# A nanobody against an archaeal CBS domain protein

An aspartate sits in an acidic loop of this target, an archaeal CBS domain-containing protein. Beside it run a strand with exposed hydrophobic side chains and a helix bearing lysines. The starting nanobody meets the loop with CDR2, and the strand and helix with CDR3.

Target sequence: MQEPTIADMSIMDEHIVVESKTRISSICNNLSVNPGNAVLVKKGSEILGVVTAKDIFRAMSEGANAAKLRVDKIMRKEILAIRGDTPLSKGLDKISESNPDAIIVVDESDNFVGYFSLRDYRESTRKLEAYQLMAARLKRSKSAITEKIEKEESKSDLLNLLLGGNEDEDDDEVDVPSMISLE

Starting nanobody: EVQLLESGGGLVQAGDSLRLSCAASGRTSSSYAMGWFRQAPGKEREFVAAISWSGRSTYYADSVKGRFTISRDNAKNTVYLQMNSLKPEDTAIYYCAASTTLIYTNPWSEKGVDYWGQGTQVTVSS

This is the structural model for those sequences.
């Protein structure tokens, strides 16, 4: 069983991607329907920054003209890129060590493949905890089965010694169902 | 786990060129953004250069722009630092660095580094 990765989270939602020259008014329809979306701002293949509804409200409070002002003039620019195959525990540590404006997921060719949202951060904590609990249970089960197998071998050898024969008098079936009795 | 081993350091004259190499072993180097830091005597370790996973994007400290070039060959699991027009102030121990993350607008900080090499000495005499 492998630890979940950054790419195992729902990284294809909660965002849209727009060009740097895009006007604020052009993204407002999307945000009116999906107010929690992040608007990622790109130029060519490069993600330059992020705009959210909060950023737009701030710009409007300062007198901005949404029909004229471009997203690249109000975007926040600290973007953390992380490989999708990064284990969740390592990814969460990296994110907590920095305070980026947005987190994007990339592949080995530096291509944008997803957006790691605040929801993903919360869900990854829960998913990592579930993984750790299941891994601990599996490890205990494997150790118990190994112990039963070793005891069975020792019993057989000891019984042969004591009884002078190859008797399986105490043919203790290893309780394999107890390992898989996860019912 | 990746292990990083630098080579190519040495003593050179001001104006000379030198090429550092960093060989990665354990896991493939394409899993990491790679970079170089340096530490001069009595100073803190400072960022020199970084390169994205594919090698498509490169980043440099202002003090080395135009003189140093970072590159990578993922087939050989190796990262290079070509250092041209060397100055006495480039004298330092140069460390190879690897990370699963890269922050696009900021210098690559030490806190973001996952693995360090042991370092190679570069000395530039005047």
């Amino acid at each position: 069983m492998q630890e979940p990765t950054i790419a195992d989270m729902s990284i294809m939602d909660e965002h849209i991607v727009v060009e740097s020259k895009t006007r604020i008014s052009s993204i407002c329809n999307n945000l009116s329907v999906n107010p929690g979306n992040a608007v990622l701002v790109k130029k060519g293949s490069e993600i330059l920054g992020v705009v959210t509804a909060k950023d737009i409200f701030r710009a409007m409070s300062e007198g901005a003209n949404a029909a004229k002002l471009r997203v690249d003039k109000i975007m926040r620019k600290e973007i953390l890129a992380i490989r999708g195959d990064t284990p969740l525990s390592k990814g969460l540590d990296k994110i907590s060590e920095s305070n980026p404006d947005a987190i994007i997921v990339v592949d080995e060719s530096d291509n944008f493949v997803g957006y790691f949202s605040l929801r993903d951060y919360r869900e990854s904590t829960r998913k990592l905890e579930a993984y750790q609990l299941m891994a601990a249970r599996l490890k205990r089960s494997k150790s118990a089965i190994t112990e039963k197998i070793e005891k069975e071998e020792s019993k057989s050898d000891l019984l042969n010694l004591l009884l002078g024969g190859n008797e399986d008098e105490d043919d203790d079936e290893v309780d394999v169902p107890s390992m898989i009795s996860l019912e | 786990e990746v292990q990083l081993l630098e080579s190519g350091g040495g003593l050179v004259q001001a104006g000379d060129s030198l090429r550092l190499s960093c060989a990665a072993s354990g896991r493939t180097s394409s899993s990491y953004a790679m970079g170089w830091f340096r530490q001069a005597p009595g100073k803190e370790r400072e960022f020199v250069a970084a390169i994205s996973w594919s090698g498509r994007s490169t980043y440099y400290a202002d003090s080395v722009k135009g003189r140093f070039t970072i590159s990578r060959d993922n087939a050989k699991n190796t990262v290079y630092l070509q250092m041209n027009s060397l100055k006495p102030e480039d004298t330092a121990i140069y460390y190879c660095a690897a990370s699963t993350t890269l922050i696009y607008t900021n210098p690559w900080s030490e806190k973001g580094v996952d693995y360090w090499g042991q370092g190679t000495q570069v000395t530039v005499s005047s």

All structures and binding outcomes here come from computation, and none has been measured in an assay. Numbering is sequential along each chain and follows no antibody scheme. Every swap is made in the nanobody, on the best design so far, which I call the incumbent.

## CDR3 along the strand

The first trial is Y104L. The tyrosine makes a backbone hydrogen bond with target I79 and lies against target I79, A81 and I104. From what the model says, the swap likely enhances binding, and it becomes the incumbent. Leucine keeps the hydrogen bond and the I79 and A81 contacts but gives up I104. A compact aliphatic group probably fits this patch more comfortably than the ring.

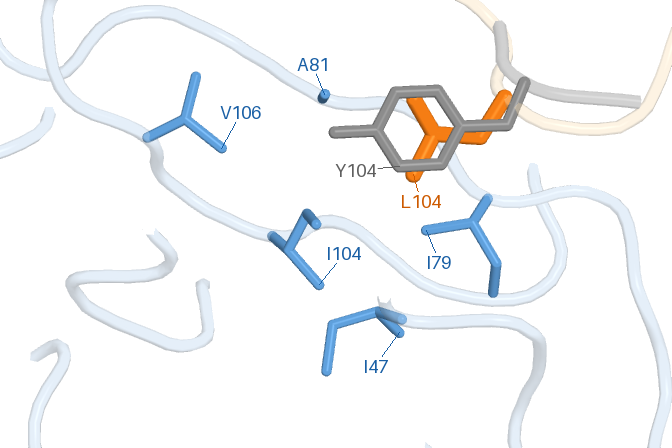
Y104L near target I47, I79, A81, I104 and V106, with the old side chain gray, the new one orange and target residues blue. Throughout, dashed lines are the polar contacts of just the one model drawn; a bond that most other predictions lack is treated as absent in the text.

Next is T101M, at a threonine nestled between target L80, I82 and K94. If tested, it should come out behind the incumbent. Methionine touches the same residues, so the contacts do not explain the loss.

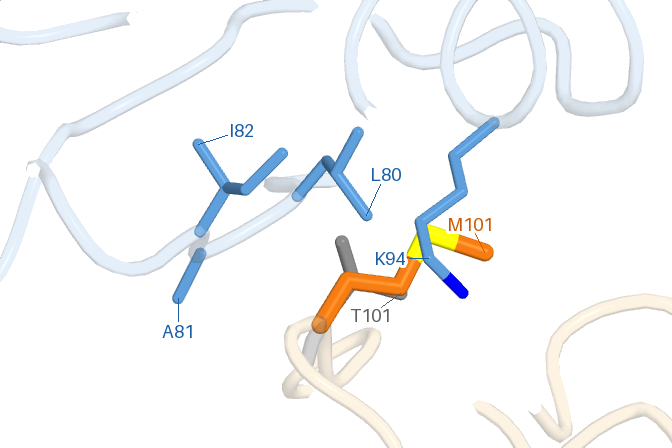
T101M beside target L80, A81, I82 and K94.

S30N/T101M repeats that swap and alters a CDR1 serine whose backbone bonds to target R83. The predicted effect is unfavorable. Both positions keep their contacts, and since T101M alone does about as poorly, the asparagine seems to change little.

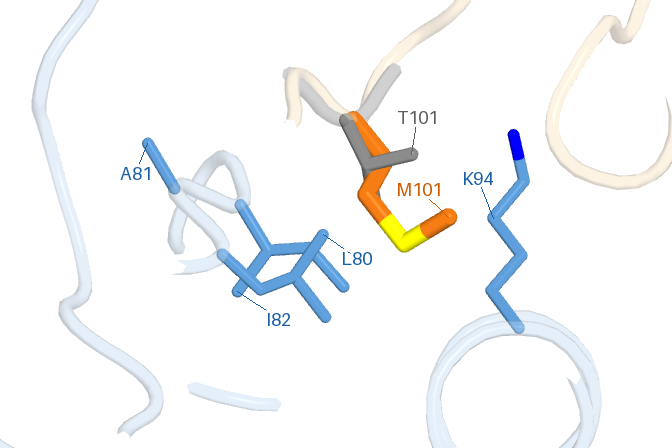
The T101M half of the pair, with target L80, A81, I82 and K94.

## The helix lysines and the acidic loop

D114Y replaces a CDR3 aspartate that, in the incumbent, forms salt bridges with target K90 and K94. The predicted call is sharply reduced binding, and the model cannot place the nanobody reliably. A neutral ring cannot pair with the lysines' positive charges, which is the likely cost.

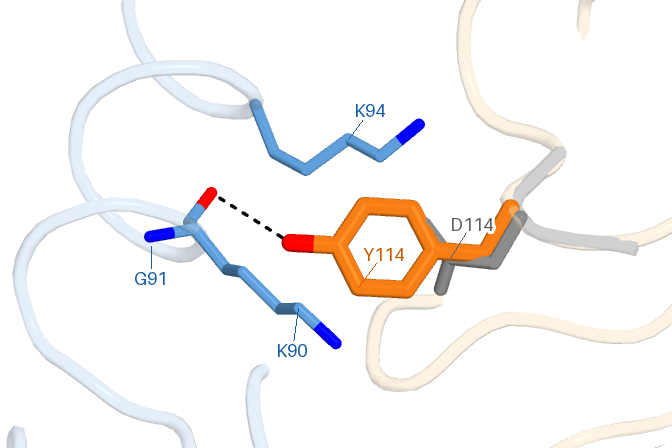
D114Y facing target K90, G91 and K94.

S30N/R56S combines the serine that bonds to target R83 with a CDR2 arginine that bonds to the backbone of target D110. Predicted binding deteriorates greatly, and the docking becomes uncertain. S30N seemed fairly harmless before, so I suspect R56S: serine has neither the reach nor the charge to engage this acidic loop in the same way.

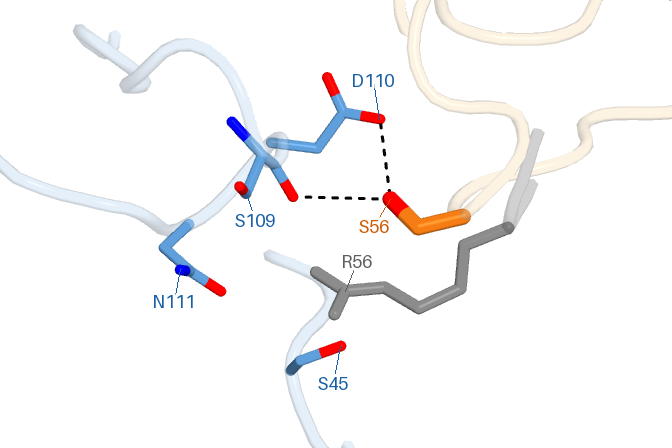
R56S near target S45, S109, D110 and N111.

R56S/T101M changes the same arginine along with the threonine against target L80, I82 and K94. By the model's reckoning, this is a much weaker binder than the incumbent, with no dependable binding geometry. The drop exceeds that of T101M alone, again pointing to the arginine.

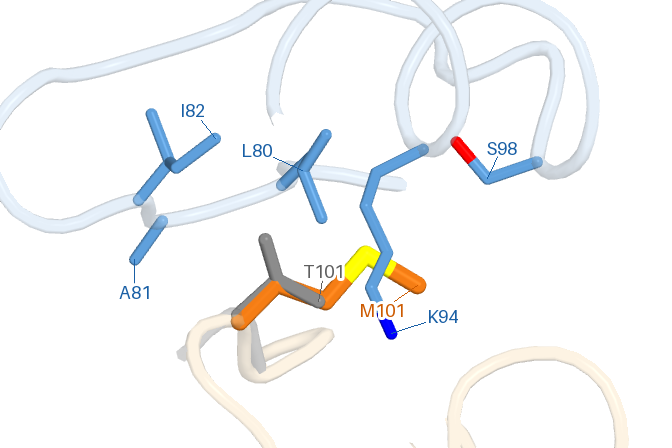
T101M from this pair, with target L80, A81, I82, K94 and S98.

R56S/K111F pairs the arginine swap with one at a CDR3 lysine that only grazes target E97. The model says it likely diminishes binding severely, and finds no convincing arrangement. R56S is the common thread in these losses, though it never appears alone and the phenylalanine may contribute.

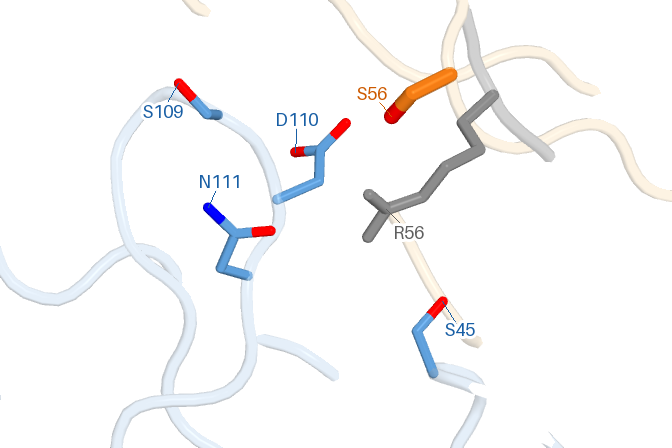
R56S from this pair, beside target S45, S109, D110 and N111.

## Between strand and loop

In W53E/T105Q, the CDR2 tryptophan lies across target A81, R83, V106 and E108, with its backbone bonded to D110. The threonine rests on target K77 and bonds to its backbone. If tested, the pair should fall far behind the incumbent, and its placement is unresolved. Glutamate plausibly fails to cover the nonpolar surface and brings negative charge near the acidic loop, but T105Q could share the blame.

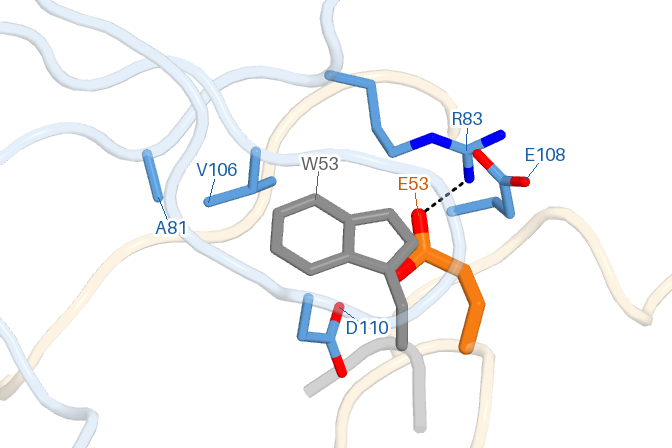
W53E among target A81, R83, V106, E108 and D110.

W53Q/Y115Q changes the same tryptophan and a tyrosine that just brushes target K90. The predicted effect is strongly unfavorable, again without a trustworthy complex. Glutamine is neutral, so charge repulsion cannot account for both results. Loss of the indole is the simpler reading, though the second swap clouds it.

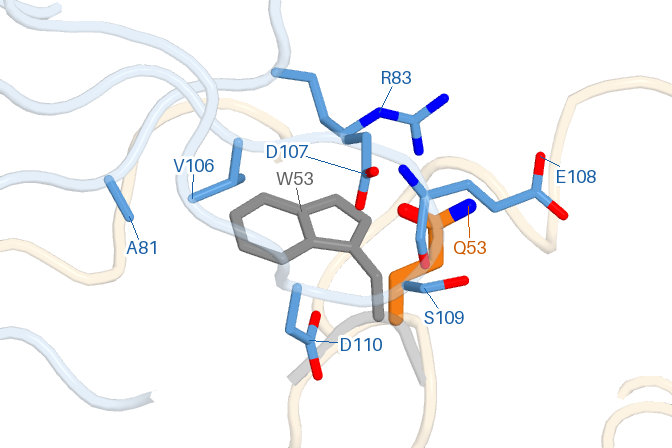
W53Q laid onto the earlier design's pose, with target A81, R83, V106, D107, E108, S109 and D110.

## CDR3 backbone contacts and their neighbors

G112N adds a side chain to a glycine whose backbone bonds to target K94. The predicted call is essentially no change in binding, so the incumbent stays. The K94 bond survives, while nanobody R56 gains a bond to target N111 and nanobody T100 loses its backbone bond with target R83. Those changes may roughly cancel.

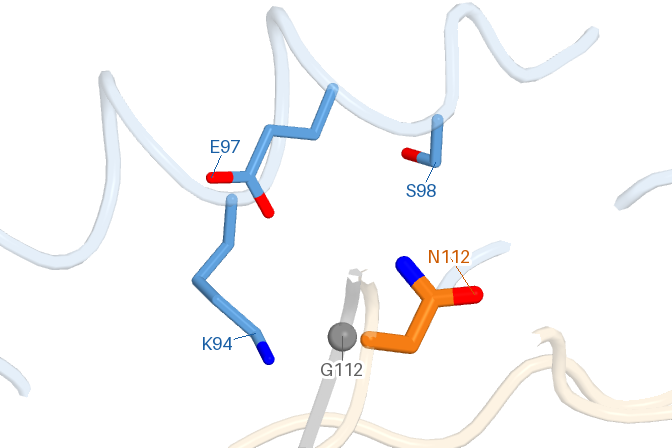
G112N beside target K94, E97 and S98.

L104G removes the leucine side chain lying on target I79 and A81. Predicted binding deteriorates steeply, and no well-defined complex emerges. Glycine could still make the backbone bond to I79, but it leaves the hydrophobic patch bare and probably loosens the loop.

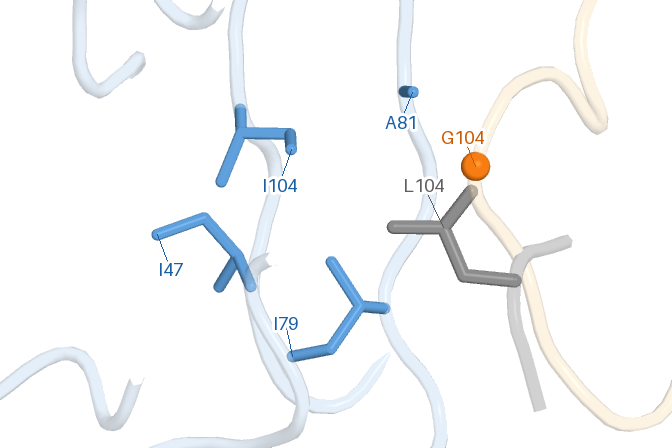
L104G near target I47, I79, A81 and I104.

W53H, on its own, alters the tryptophan spanning target A81, R83, V106 and E108. By the model's reckoning, the variant binds far more weakly, in no settled orientation. This isolates position 53: a smaller, more polar ring apparently cannot replace the indole's broad surface.

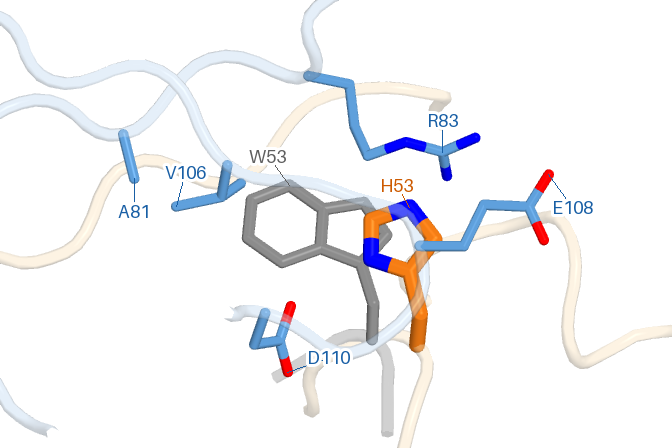
W53H among target A81, R83, V106, E108 and D110.

T101M/P107G revisits the threonine against target L80, I82 and K94, and changes a CDR3 proline with no lasting target contact. The model says the pair likely enhances binding substantially, and both swaps enter the incumbent.

Methionine keeps the same neighbors, and the glycine also stays clear of the target. Elsewhere, nanobody S30 gains a bond to target E108, and nanobody T100 settles against target R83 and bonds to T86. Nanobody R56 and T105 lose their bonds to the backbones of target D110 and K77, respectively. Since T101M alone is a predicted loss, P107G makes the difference in this background, perhaps by freeing CDR3 to reseat. Whether it would help without methionine is untested.

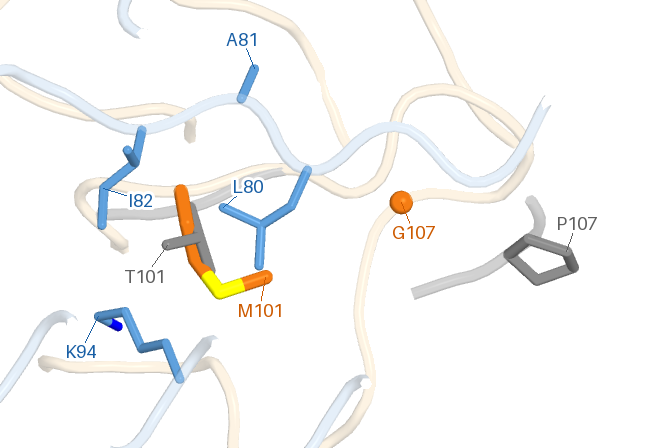
T101M/P107G, with target L80, A81, I82 and K94.

## Around the edges of the site

G55K/G112E changes a CDR2 glycine at the fringe of target D110 and the glycine bonded to target K94. If tested, it should finish far behind the new incumbent. K55 remains marginal to D110, while E112 loses the backbone bond and only skims target L80, K94 and S98. The backbones of nanobody K111 and V113 pick up K94, but nanobody S99 lets go of it, and nanobody S30 and W53 lose target E108. The charges look complementary on paper, yet the interface seems to shift, and neither swap can be singled out.

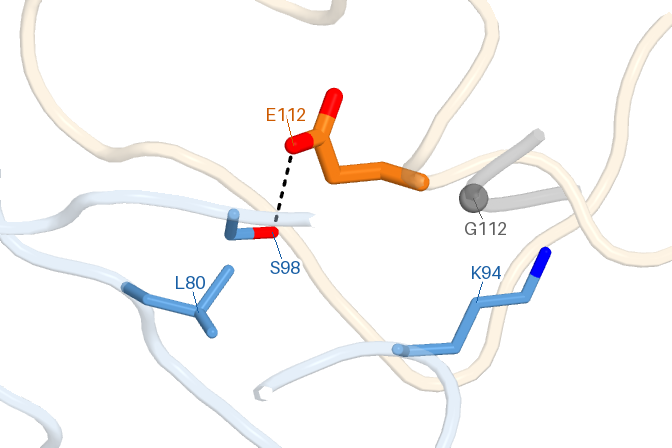
G112E near target L80, K94 and S98.

L104R puts a charge in place of the leucine covering target I79 and A81. The predicted effect is heavily unfavorable. The backbone bond persists, but the side-chain packing goes. Nanobody I103 also leaves target L80, and nanobody T100 loses its packing on target R83 and its bond to T86. Arginine is probably too long and polar for this patch.

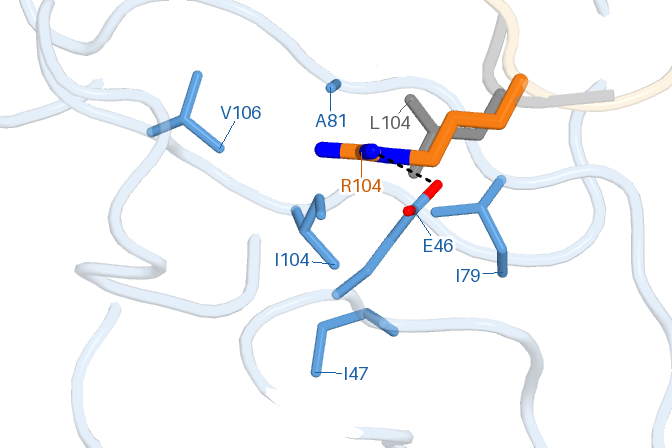
L104R with target E46, I47, I79, A81, I104 and V106.

S52W enlarges a CDR2 serine that hydrogen-bonds to target D110. The predicted call is a large reduction in binding. Tryptophan leans on D110 without bonding to it. New contacts appear, including nanobody Y59 with target E46, but nanobody S30 and W53 lose target E108, and nanobody S31 loses its backbone bond to target R83. The bulk likely pushes the neighboring loops out of position.

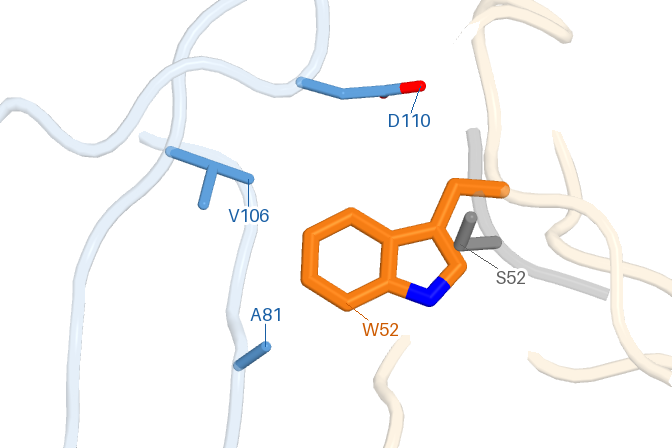
S52W beside target A81, V106 and D110.

R56G/T105L changes the arginine, now bonded to the backbone of target S109, and the threonine resting on target K77. Predicted binding deteriorates drastically, leaving the nanobody's position in doubt. That fits the other variants lacking R56, although T105L is not assessed separately.

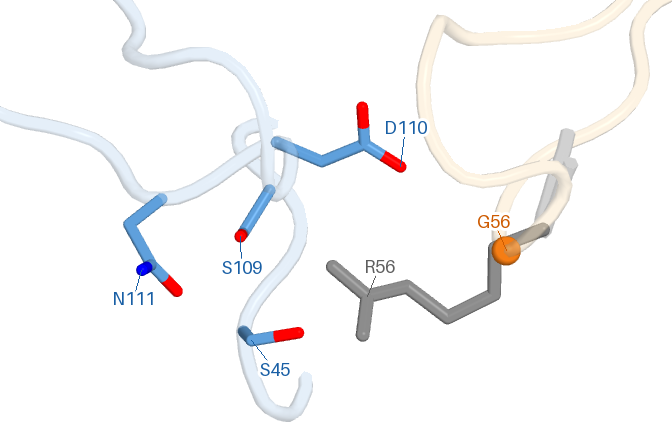
R56G near target S45, S109, D110 and N111.

M101T/K111Y restores threonine against target L80, I82 and K94, and replaces a lysine that now lies against target E97. By the model's reckoning, this is a weaker binder than the incumbent. Threonine keeps the same partners, while tyrosine hardly reaches E97. Nanobody S30 loses target E108, and nanobody S31 and T100 lose contacts with target R83. Either the shorter side chain at 101 or the lost positive charge could be responsible.

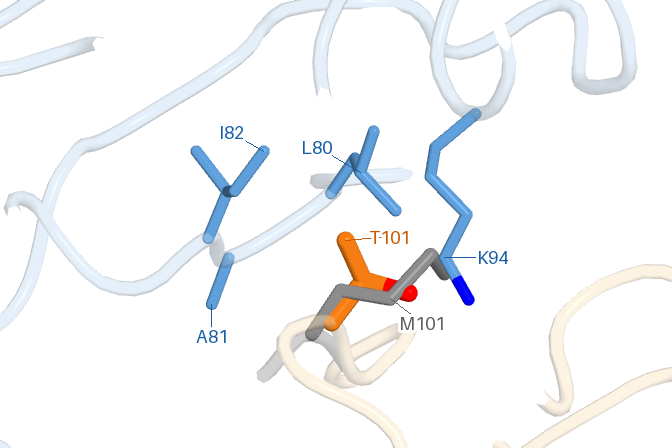
M101T beside target L80, A81, I82 and K94.

## The whole interface

The best design is Y104L/T101M/P107G. It is predicted to bind much better than the start, with moderate confidence in the modelled interface.

Final nanobody: EVQLLESGGGLVQAGDSLRLSCAASGRTSSSYAMGWFRQAPGKEREFVAAISWSGRSTYYADSVKGRFTISRDNAKNTVYLQMNSLKPEDTAIYYCAASTMLILTNGWSEKGVDYWGQGTQVTVSS

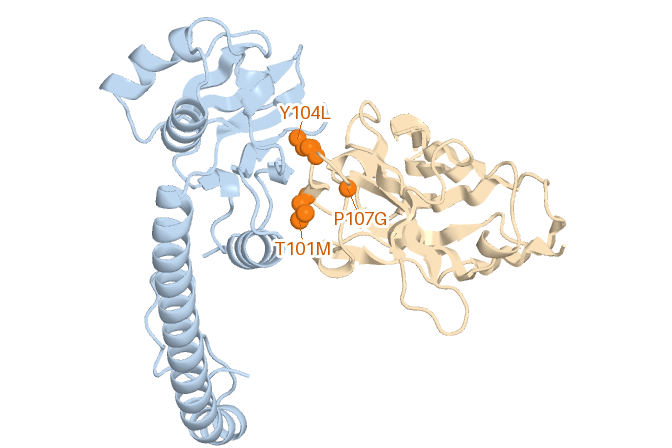
The final complex, with the target pale blue, the nanobody pale orange and the side chains that differ from the start as orange spheres.

The predictions favor a CDR3 that runs along the target strand, with nanobody T100, L102 and L104 making backbone bonds to target R83, A81 and I79. Position 104 wants a medium hydrophobic side chain: leucine beats tyrosine, while glycine and arginine fare badly. Methionine at 101 is favored only in company with glycine at 107.

At the acidic loop, the predictions favor a small hydrogen-bonding residue at nanobody 52 for target D110, and tryptophan at 53 over target A81, R83 and V106. Arginine at 56 looks worth keeping, though that evidence comes only from paired swaps. At the helix, they favor aspartate at nanobody 114 opposite target K94, with glycine or asparagine at 112. Avoid bulk at 52, a smaller polar residue at 53 and an aromatic in place of the charge at 114.